Mutations in a nanobody directed at a Bradyrhizobium DUF6894 protein

A phenylalanine on a β-strand, with aliphatic and acidic side chains nearby, marks the site considered here on a DUF6894 domain-containing protein from Bradyrhizobium. All structures and binding effects described below are predicted by computation, and none is measured.

Target sequence: MPRYYFDSRDNEKFVSDEIGVEVASLQEVKTLASTAMAELARDVLPGSVARRLAIEVRDEFGLLLSVCLRFEIEPARQIT

Starting nanobody (VHH) sequence: EVQLVESGGGLVQAGGSLRLSCVASGITQLSPRMAWYRQPPGNERDWVATIFGSLTSFADSVKGRFTVSRDNAKNTLYLQMNSLEPEDTATYYCWDQEAAIWGQGTLVTVSS

Computed backbone of the complex, before any changes:
């Protein structure tokens, strides 16, 4: 089975996946990356007003795909 | 200052179970990506498990016997070790890659 690495970005912070996961299909890779993004967002977005997250998936040949999320709280009017 | 403190180690018979805990202290949370390593007596520190949300990976030597989990409300990482073997004897460390910090270690001794 091919091995994929799920690096993460949180604004300017980058954390590389040095271990990886063996995954049978590209469809499963997309599902795992999307799930990882959902879980990361749940953990880090509460309390934020703006944030950029990414799960960057690599294989032995380099970057394959990224799952990206941009979060912001946009007030409709001034809040006190 | 962030510190990681492992606990739950001890002496256990082969075939037994232990649950290790790693608690982060200070003003920060455990990072989203955490790992367990172990250092057998007189040997190098070996990777055991990694957790990043639902993404978990294990060394071949522990697959099926160990599980990893976390409780964000308690700021705690766990390693559940089942069907322990004498070869599992080691000091176990948690590792926070983002913060680049190791825990102090907890000794697990598995007797035959």

Numbering is sequential along each chain and follows no antibody scheme. In the starting design, the initial running best, binder Leu55 rests against that phenylalanine, target Phe6. Binder Arg33 and Glu98 form salt bridges with target Asp17 and Lys13, respectively, and framework Trp47 lies against target Ile19.

Variant 1. Carrying R33I, W95Y and A99R, the binder is predicted to be severely impaired in binding relative to the running best. Isoleucine cannot reproduce the salt bridge from CDR1 Arg33 to target Asp17, or its hydrogen bond to the target Phe6 backbone. The replaced CDR3 residues have no stable contacts, so position 33 is the likeliest cause, although the variant cannot be placed reliably on the target.

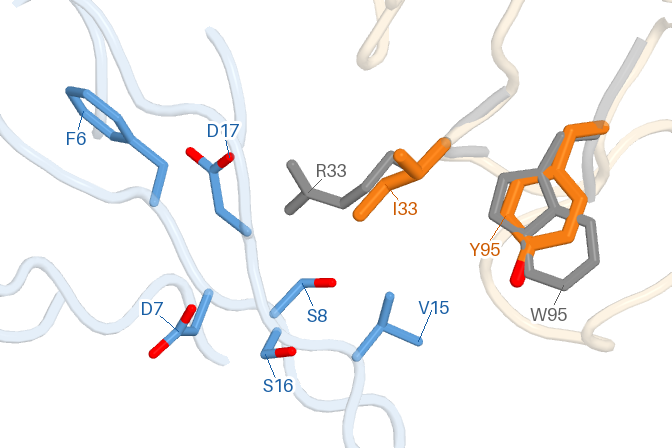
R33I and W95Y near target Phe6, Val15 and Asp17, with old side chains in gray, new ones in orange and target residues in blue. Only one of the repeated predictions is pictured each time, with dashes for its possible hydrogen bonds; the text goes by what most predictions agree on, which may be fewer bonds.

Variant 2. Our model suggests that Q29R with W95Y hinders recognition of the target. In CDR1, Arg29 gains a salt bridge to target Asp43 that glutamine lacks, while Tyr95 remains unengaged. However, binder Asn72 loses its hydrogen bond to the same aspartate and Arg33 loses its packing against target Asp17, which may outweigh the new ion pair.

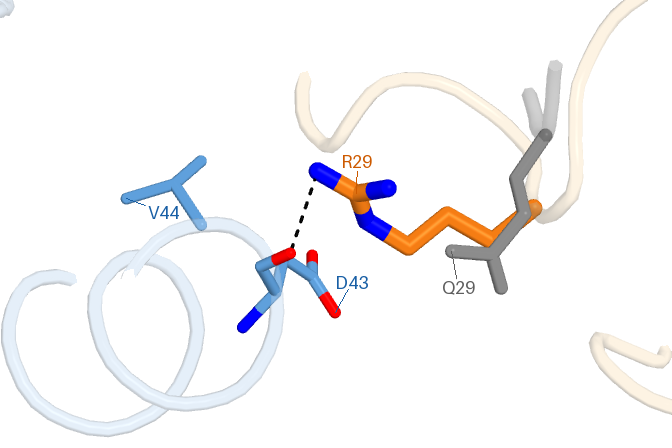
Q29R beside target Asp43 and Val44.

Variant 3. Introduced into the running best, G53P, S54N and L55G produce a large predicted loss in binding. In the parent CDR2, Ser54 hydrogen-bonds to target Glu39, Gly53 grazes it, and Leu55 covers target Phe6 and Leu32. No dependable complex emerges, but glycine removes a hydrophobic side chain and proline may distort the loop.

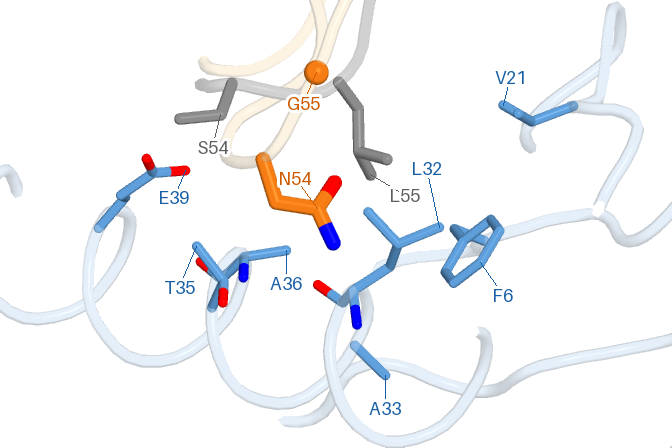
L55G and S54N with target Phe6, Leu32 and Glu39.

Variant 4. As a result of T28P, W95Y and Q97L, computed affinity toward the target is reduced. CDR3 Gln97 lies against target Val15 and hydrogen-bonds to the Ser16 backbone, whereas leucine, lacking an amide, only brushes that valine. Binder positions 28 and 95 make no lasting contact before or after, which points tentatively to position 97.

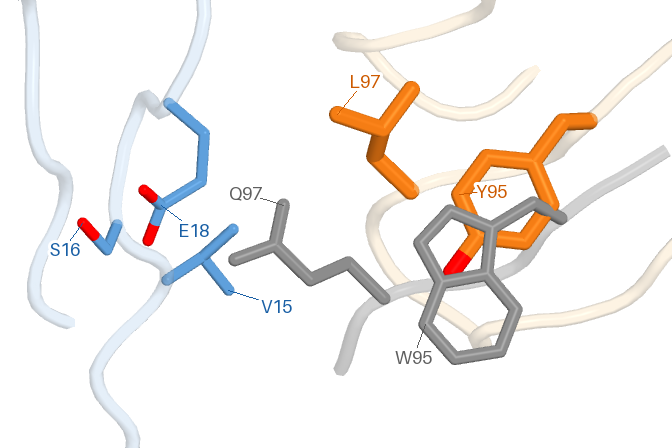
Q97L and W95Y near target Val15, Ser16 and Glu18.

Variant 5. Binding to the target, given Q29R and E98Y, is predicted to drop. CDR3 position 98 trades its salt bridge with target Lys13 for packing against target Ser8, Leu40 and Ile55. The binder shifts, and its Phe52 leaves that serine and isoleucine, suggesting that the rings compete for one surface. Arg29 pairs with target Asp43 but also approaches the like charge of target Arg42.

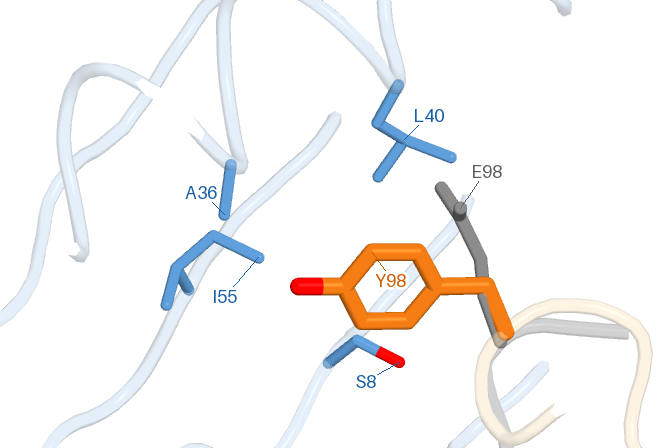
E98Y among target Ser8, Ala36, Leu40 and Ile55.

Variant 6. With R33K and S57M, the binder is expected to bind far more weakly than the running best, and its placement is uncertain. Lysine keeps the charge of Arg33 but may not reach both target Asp17 and the Phe6 backbone as the broader guanidinium group does. In CDR2, methionine lacks the hydroxyl with which Ser57 bonds to the target Gly20 backbone.

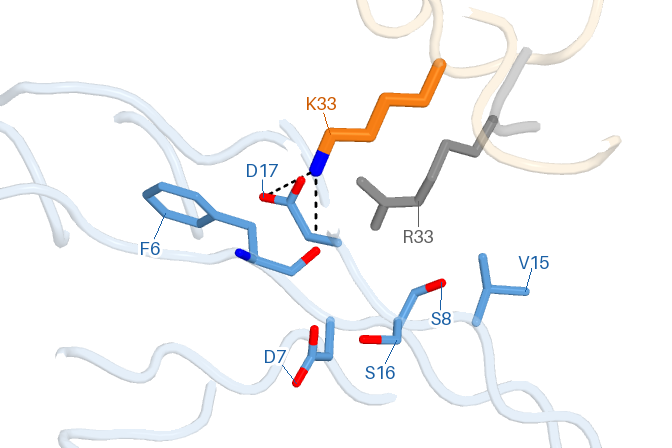
R33K beside target Phe6 and Asp17.

Variant 7. Our model suggests that F52I with S54T strongly hinders recognition. CDR2 gives up the ring that meets target Ser8 and Ile55, and threonine adds a methyl group where Ser54 bonds to target Glu39. Either β-branched residue might fit poorly in this setting, but there is no trustworthy structure to settle the cause.

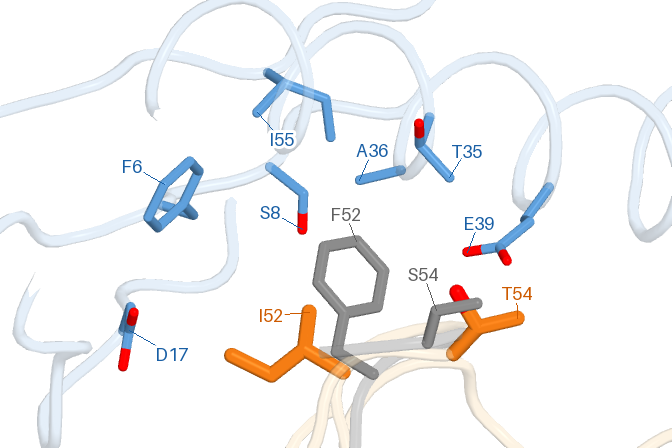
F52I and S54T near target Ser8, Glu39 and Ile55.

Variant 8. Placed in the running best, Q97L, E98Y and A100K produce a large computed loss in binding, with no well-defined complex. Ala100 has no stable contact to lose. The other mutations remove the groups that bond to the target Ser16 backbone and pair with target Lys13, plausibly leaving CDR3 without its polar attachment.

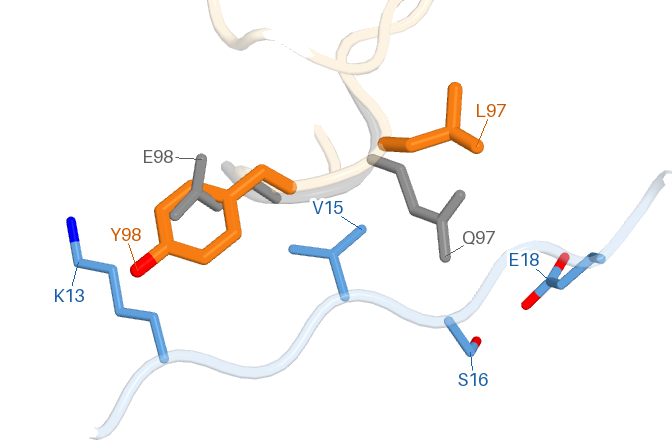
E98Y and Q97L with target Lys13, Val15 and Ser16.

Variant 9. As a result of R33F, F52L and E98V, predicted affinity is gained, and this variant becomes the running best. Phe33 and Leu52 both settle against target Phe6, and Val98 meets Leu40 on the target helix. The binder shifts, giving up the salt bridges to target Asp17 and Lys13 and the bonds from its Ser54 to target Glu39. Burial of nonpolar surface appears to repay these losses, although no single mutation can be credited.

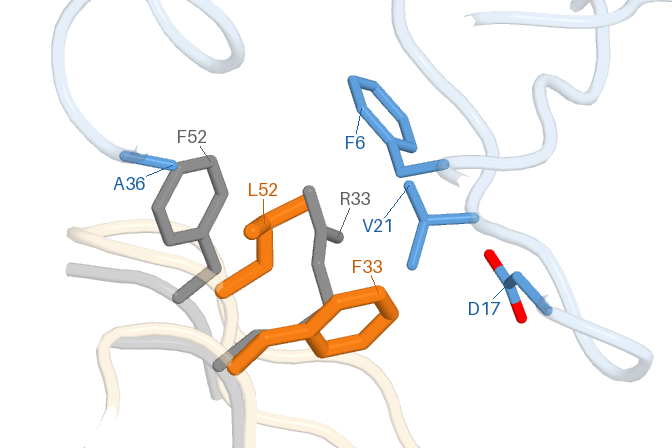
R33F and F52L around target Phe6, Asp17, Val21 and Ala36.

Variant 10. Modelled binding, given P32A and Q97L, drops steeply, and no reliable arrangement is found. CDR1 Pro32 sits against Ala36 and Glu39 of the target helix, and alanine offers less surface and less rigidity. Leucine again removes the amide that bonds to the target Ser16 backbone, so both mutations may contribute.

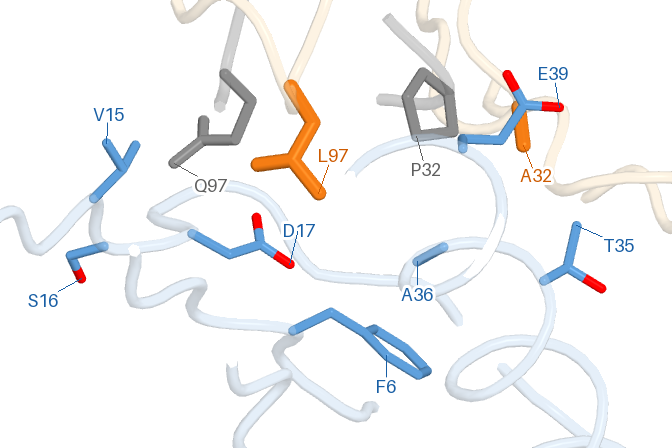
P32A and Q97L near target Ser16, Ala36 and Glu39.

Variant 11. Carrying Q29R and V98Y, the binder is predicted to be improved in binding, and both mutations are carried forward. Tyr98 keeps valine's contact with target Leu40, extends to target Val44 and hydrogen-bonds to target Asp10. Arg29 exchanges a bond to the target Glu39 backbone for a salt bridge with target Asp43. The same residues fare worse in variant 5, so their value seems to depend on the remodelled positions 33 and 52.

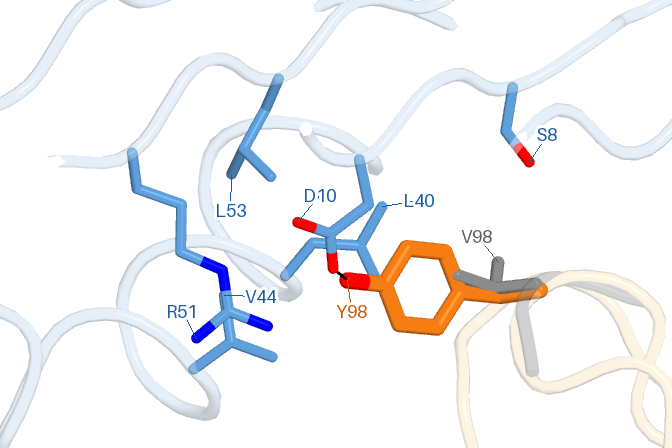
V98Y among target Asp10, Leu40 and Val44.

Variant 12. Our model suggests that L30I, L52I and L55F together do not appreciably affect recognition, and the running best stands. Ile52 adds target Val21 and Leu32 to its Phe6 contact, Phe55 additionally reaches target Val23, and binder position 30 stays marginal. This patch apparently accepts different hydrophobic shapes without rewarding the extra contact.

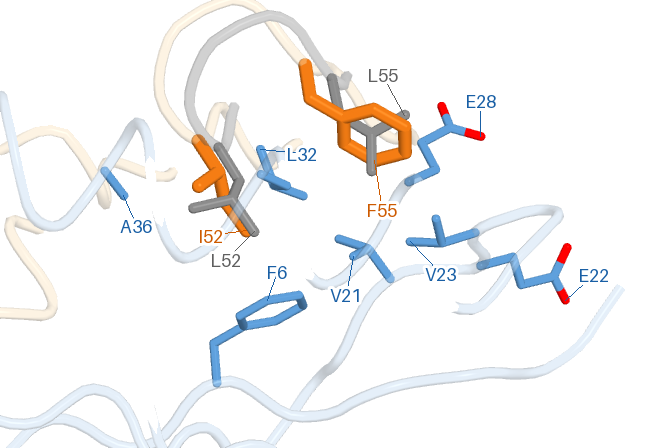
L55F and L52I with target Phe6, Val21, Val23 and Leu32.

Variant 13. Introduced into the running best, F33I, T50D and S54K produce a large predicted loss in binding and no credible docked structure. The ring lying against target Ala36 and Ile55 is removed, and aspartate puts a charge where CDR2 Thr50 meets the nonpolar target Val21. Either could be costly. Ser54 only skims target Leu32, leaving the role of lysine unclear.

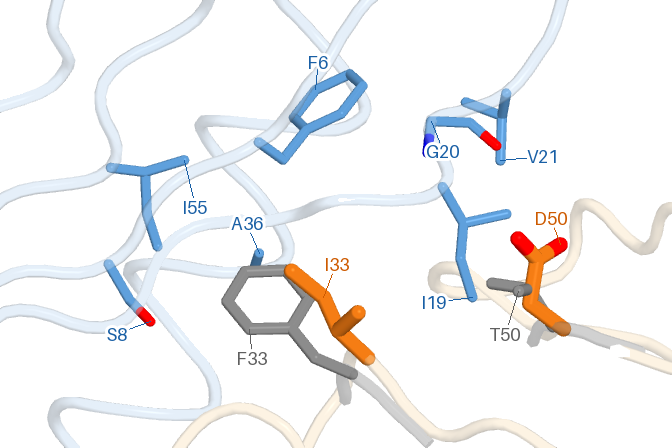
F33I and T50D near target Phe6, Val21, Ala36 and Ile55.

Variant 14. As a result of Q97L and Y98R, much of the computed affinity is lost, and the binding geometry is unresolved. In the running best, Gln97 bonds to the target Phe6 backbone, which a leucine side chain cannot do. Arginine could in principle pair with target Asp10, but is probably a poor substitute for the tyrosine ring against target Leu40 and Val44.

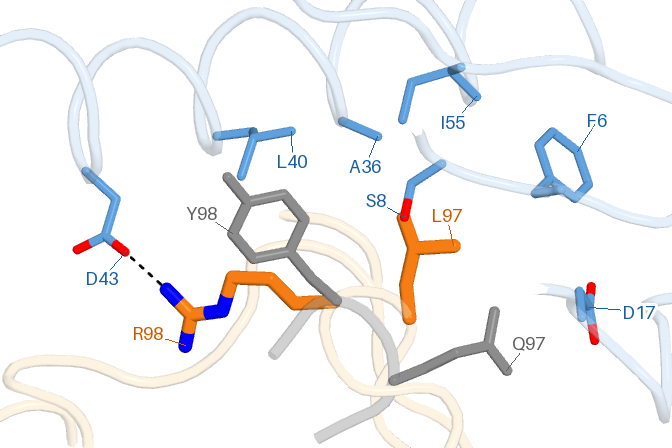
Y98R and Q97L with target Phe6, Asp17, Leu40 and Asp43.

Variant 15. Binding, given S57N and A99R, is predicted to rise, making this the running best. Where Ser57 scarcely reaches target Val21, Asn57 lies along that loop and hydrogen-bonds to its Glu22 backbone. Arg99 keeps alanine's backbone bond to target Lys13 and takes over the salt bridge to target Asp43 from binder Arg29. Gln97 also regains its bond to the target Ser16 backbone. Either mutation may account for the gain.

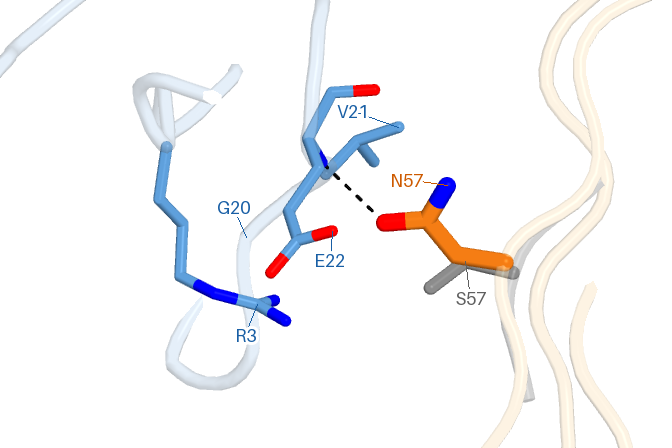
S57N beside target Gly20, Val21 and Glu22.

Variant 16. Carrying F33K, L52I and L55T, the binder is expected to be greatly impaired in binding. Lys33 forms a salt bridge with target Asp17 but abandons the ring's contacts with target Phe6 and Val21. Thr55 also loses that valine, keeping only target Leu32. Since Ile52 is tolerated in variant 12, reduced nonpolar coverage from positions 33 and 55 is the likelier explanation.

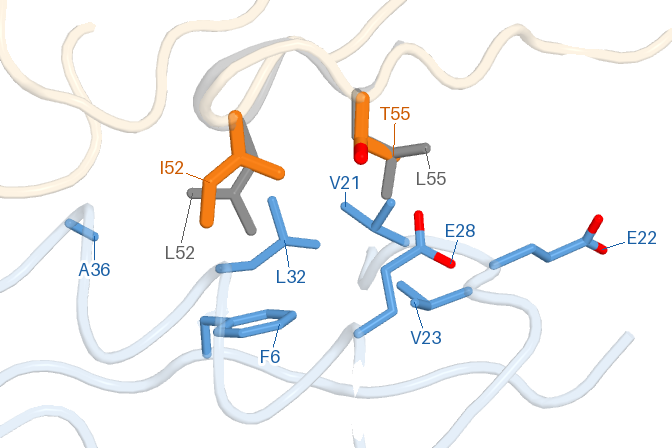
L55T and L52I near target Phe6, Val21 and Leu32.

Variant 17. Our model suggests that L52F with W95Y leaves recognition essentially unaffected, and neither is retained. Phe52 spreads from target Phe6 onto Val21, Leu32 and Ala36, while Tyr95 makes glancing contact with target Val15. Binder Pro32 and Tyr98 lose contact with target Glu39 and Val44, respectively, which may offset the added packing.

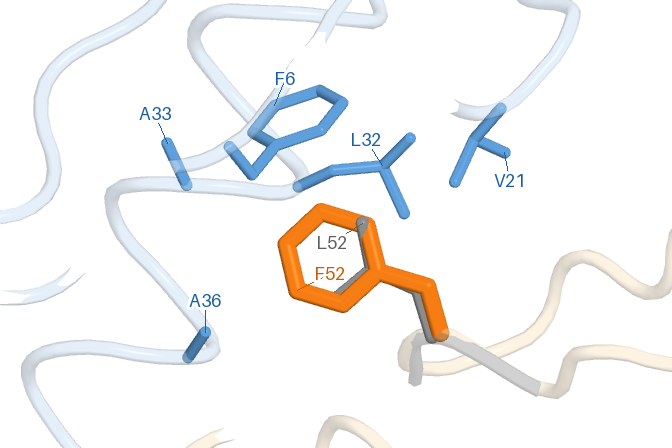
L52F among target Phe6, Val21, Leu32 and Ala36.

The best design overall is variant 15, which differs from the start by Q29R, R33F, F52L, S57N, E98Y and A99R. It is predicted to bind far better than the starting nanobody, and its interface is modelled with confidence.

Final sequence: EVQLVESGGGLVQAGGSLRLSCVASGITRLSPFMAWYRQPPGNERDWVATILGSLTNFADSVKGRFTVSRDNAKNTLYLQMNSLEPEDTATYYCWDQYRAIWGQGTLVTVSS

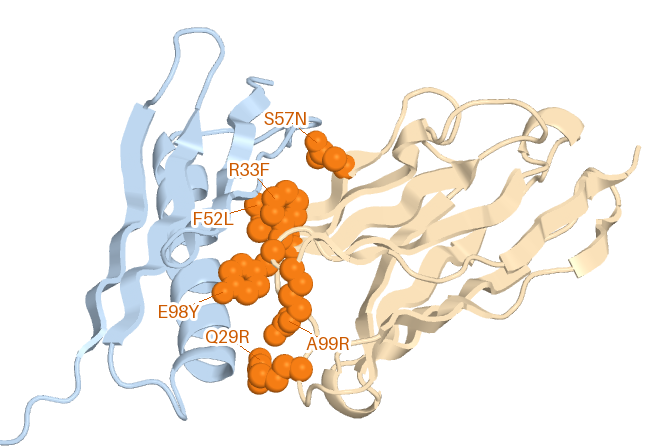
The whole final complex, with the target in pale blue, the binder in pale orange and side chains that differ from the start as orange spheres.

The predictions favor a binder that covers target Phe6, Val21 and Leu32 with hydrophobic side chains: phenylalanine at binder position 33 and leucine at 52 and 55. Once Phe33 is present, isoleucine or phenylalanine at 52 and phenylalanine at 55 appear acceptable, without evident benefit. Along the target helix, the favored residues are binder Pro32 and, in the company of Phe33 and Leu52, Tyr98, whose ring covers target Leu40 while its hydroxyl can reach target Asp10.

Around this nonpolar center, the predictions favor amides at binder positions 57 and 97 that bond to the target backbone, and an arginine at 99 that pairs with target Asp43. Binder Arg29 is of doubtful value, since it ends without its salt bridge and close to target Arg42.

The predictions disfavor variants with isoleucine or lysine at binder position 33, a small or polar residue at 55, or leucine at 97. On thinner evidence, they also disfavor alanine at 32, aspartate at 50 and arginine at 98. Because every variant combines mutations, these preferences are inferences, and a new salt bridge or extra packing is best judged against the contacts it displaces.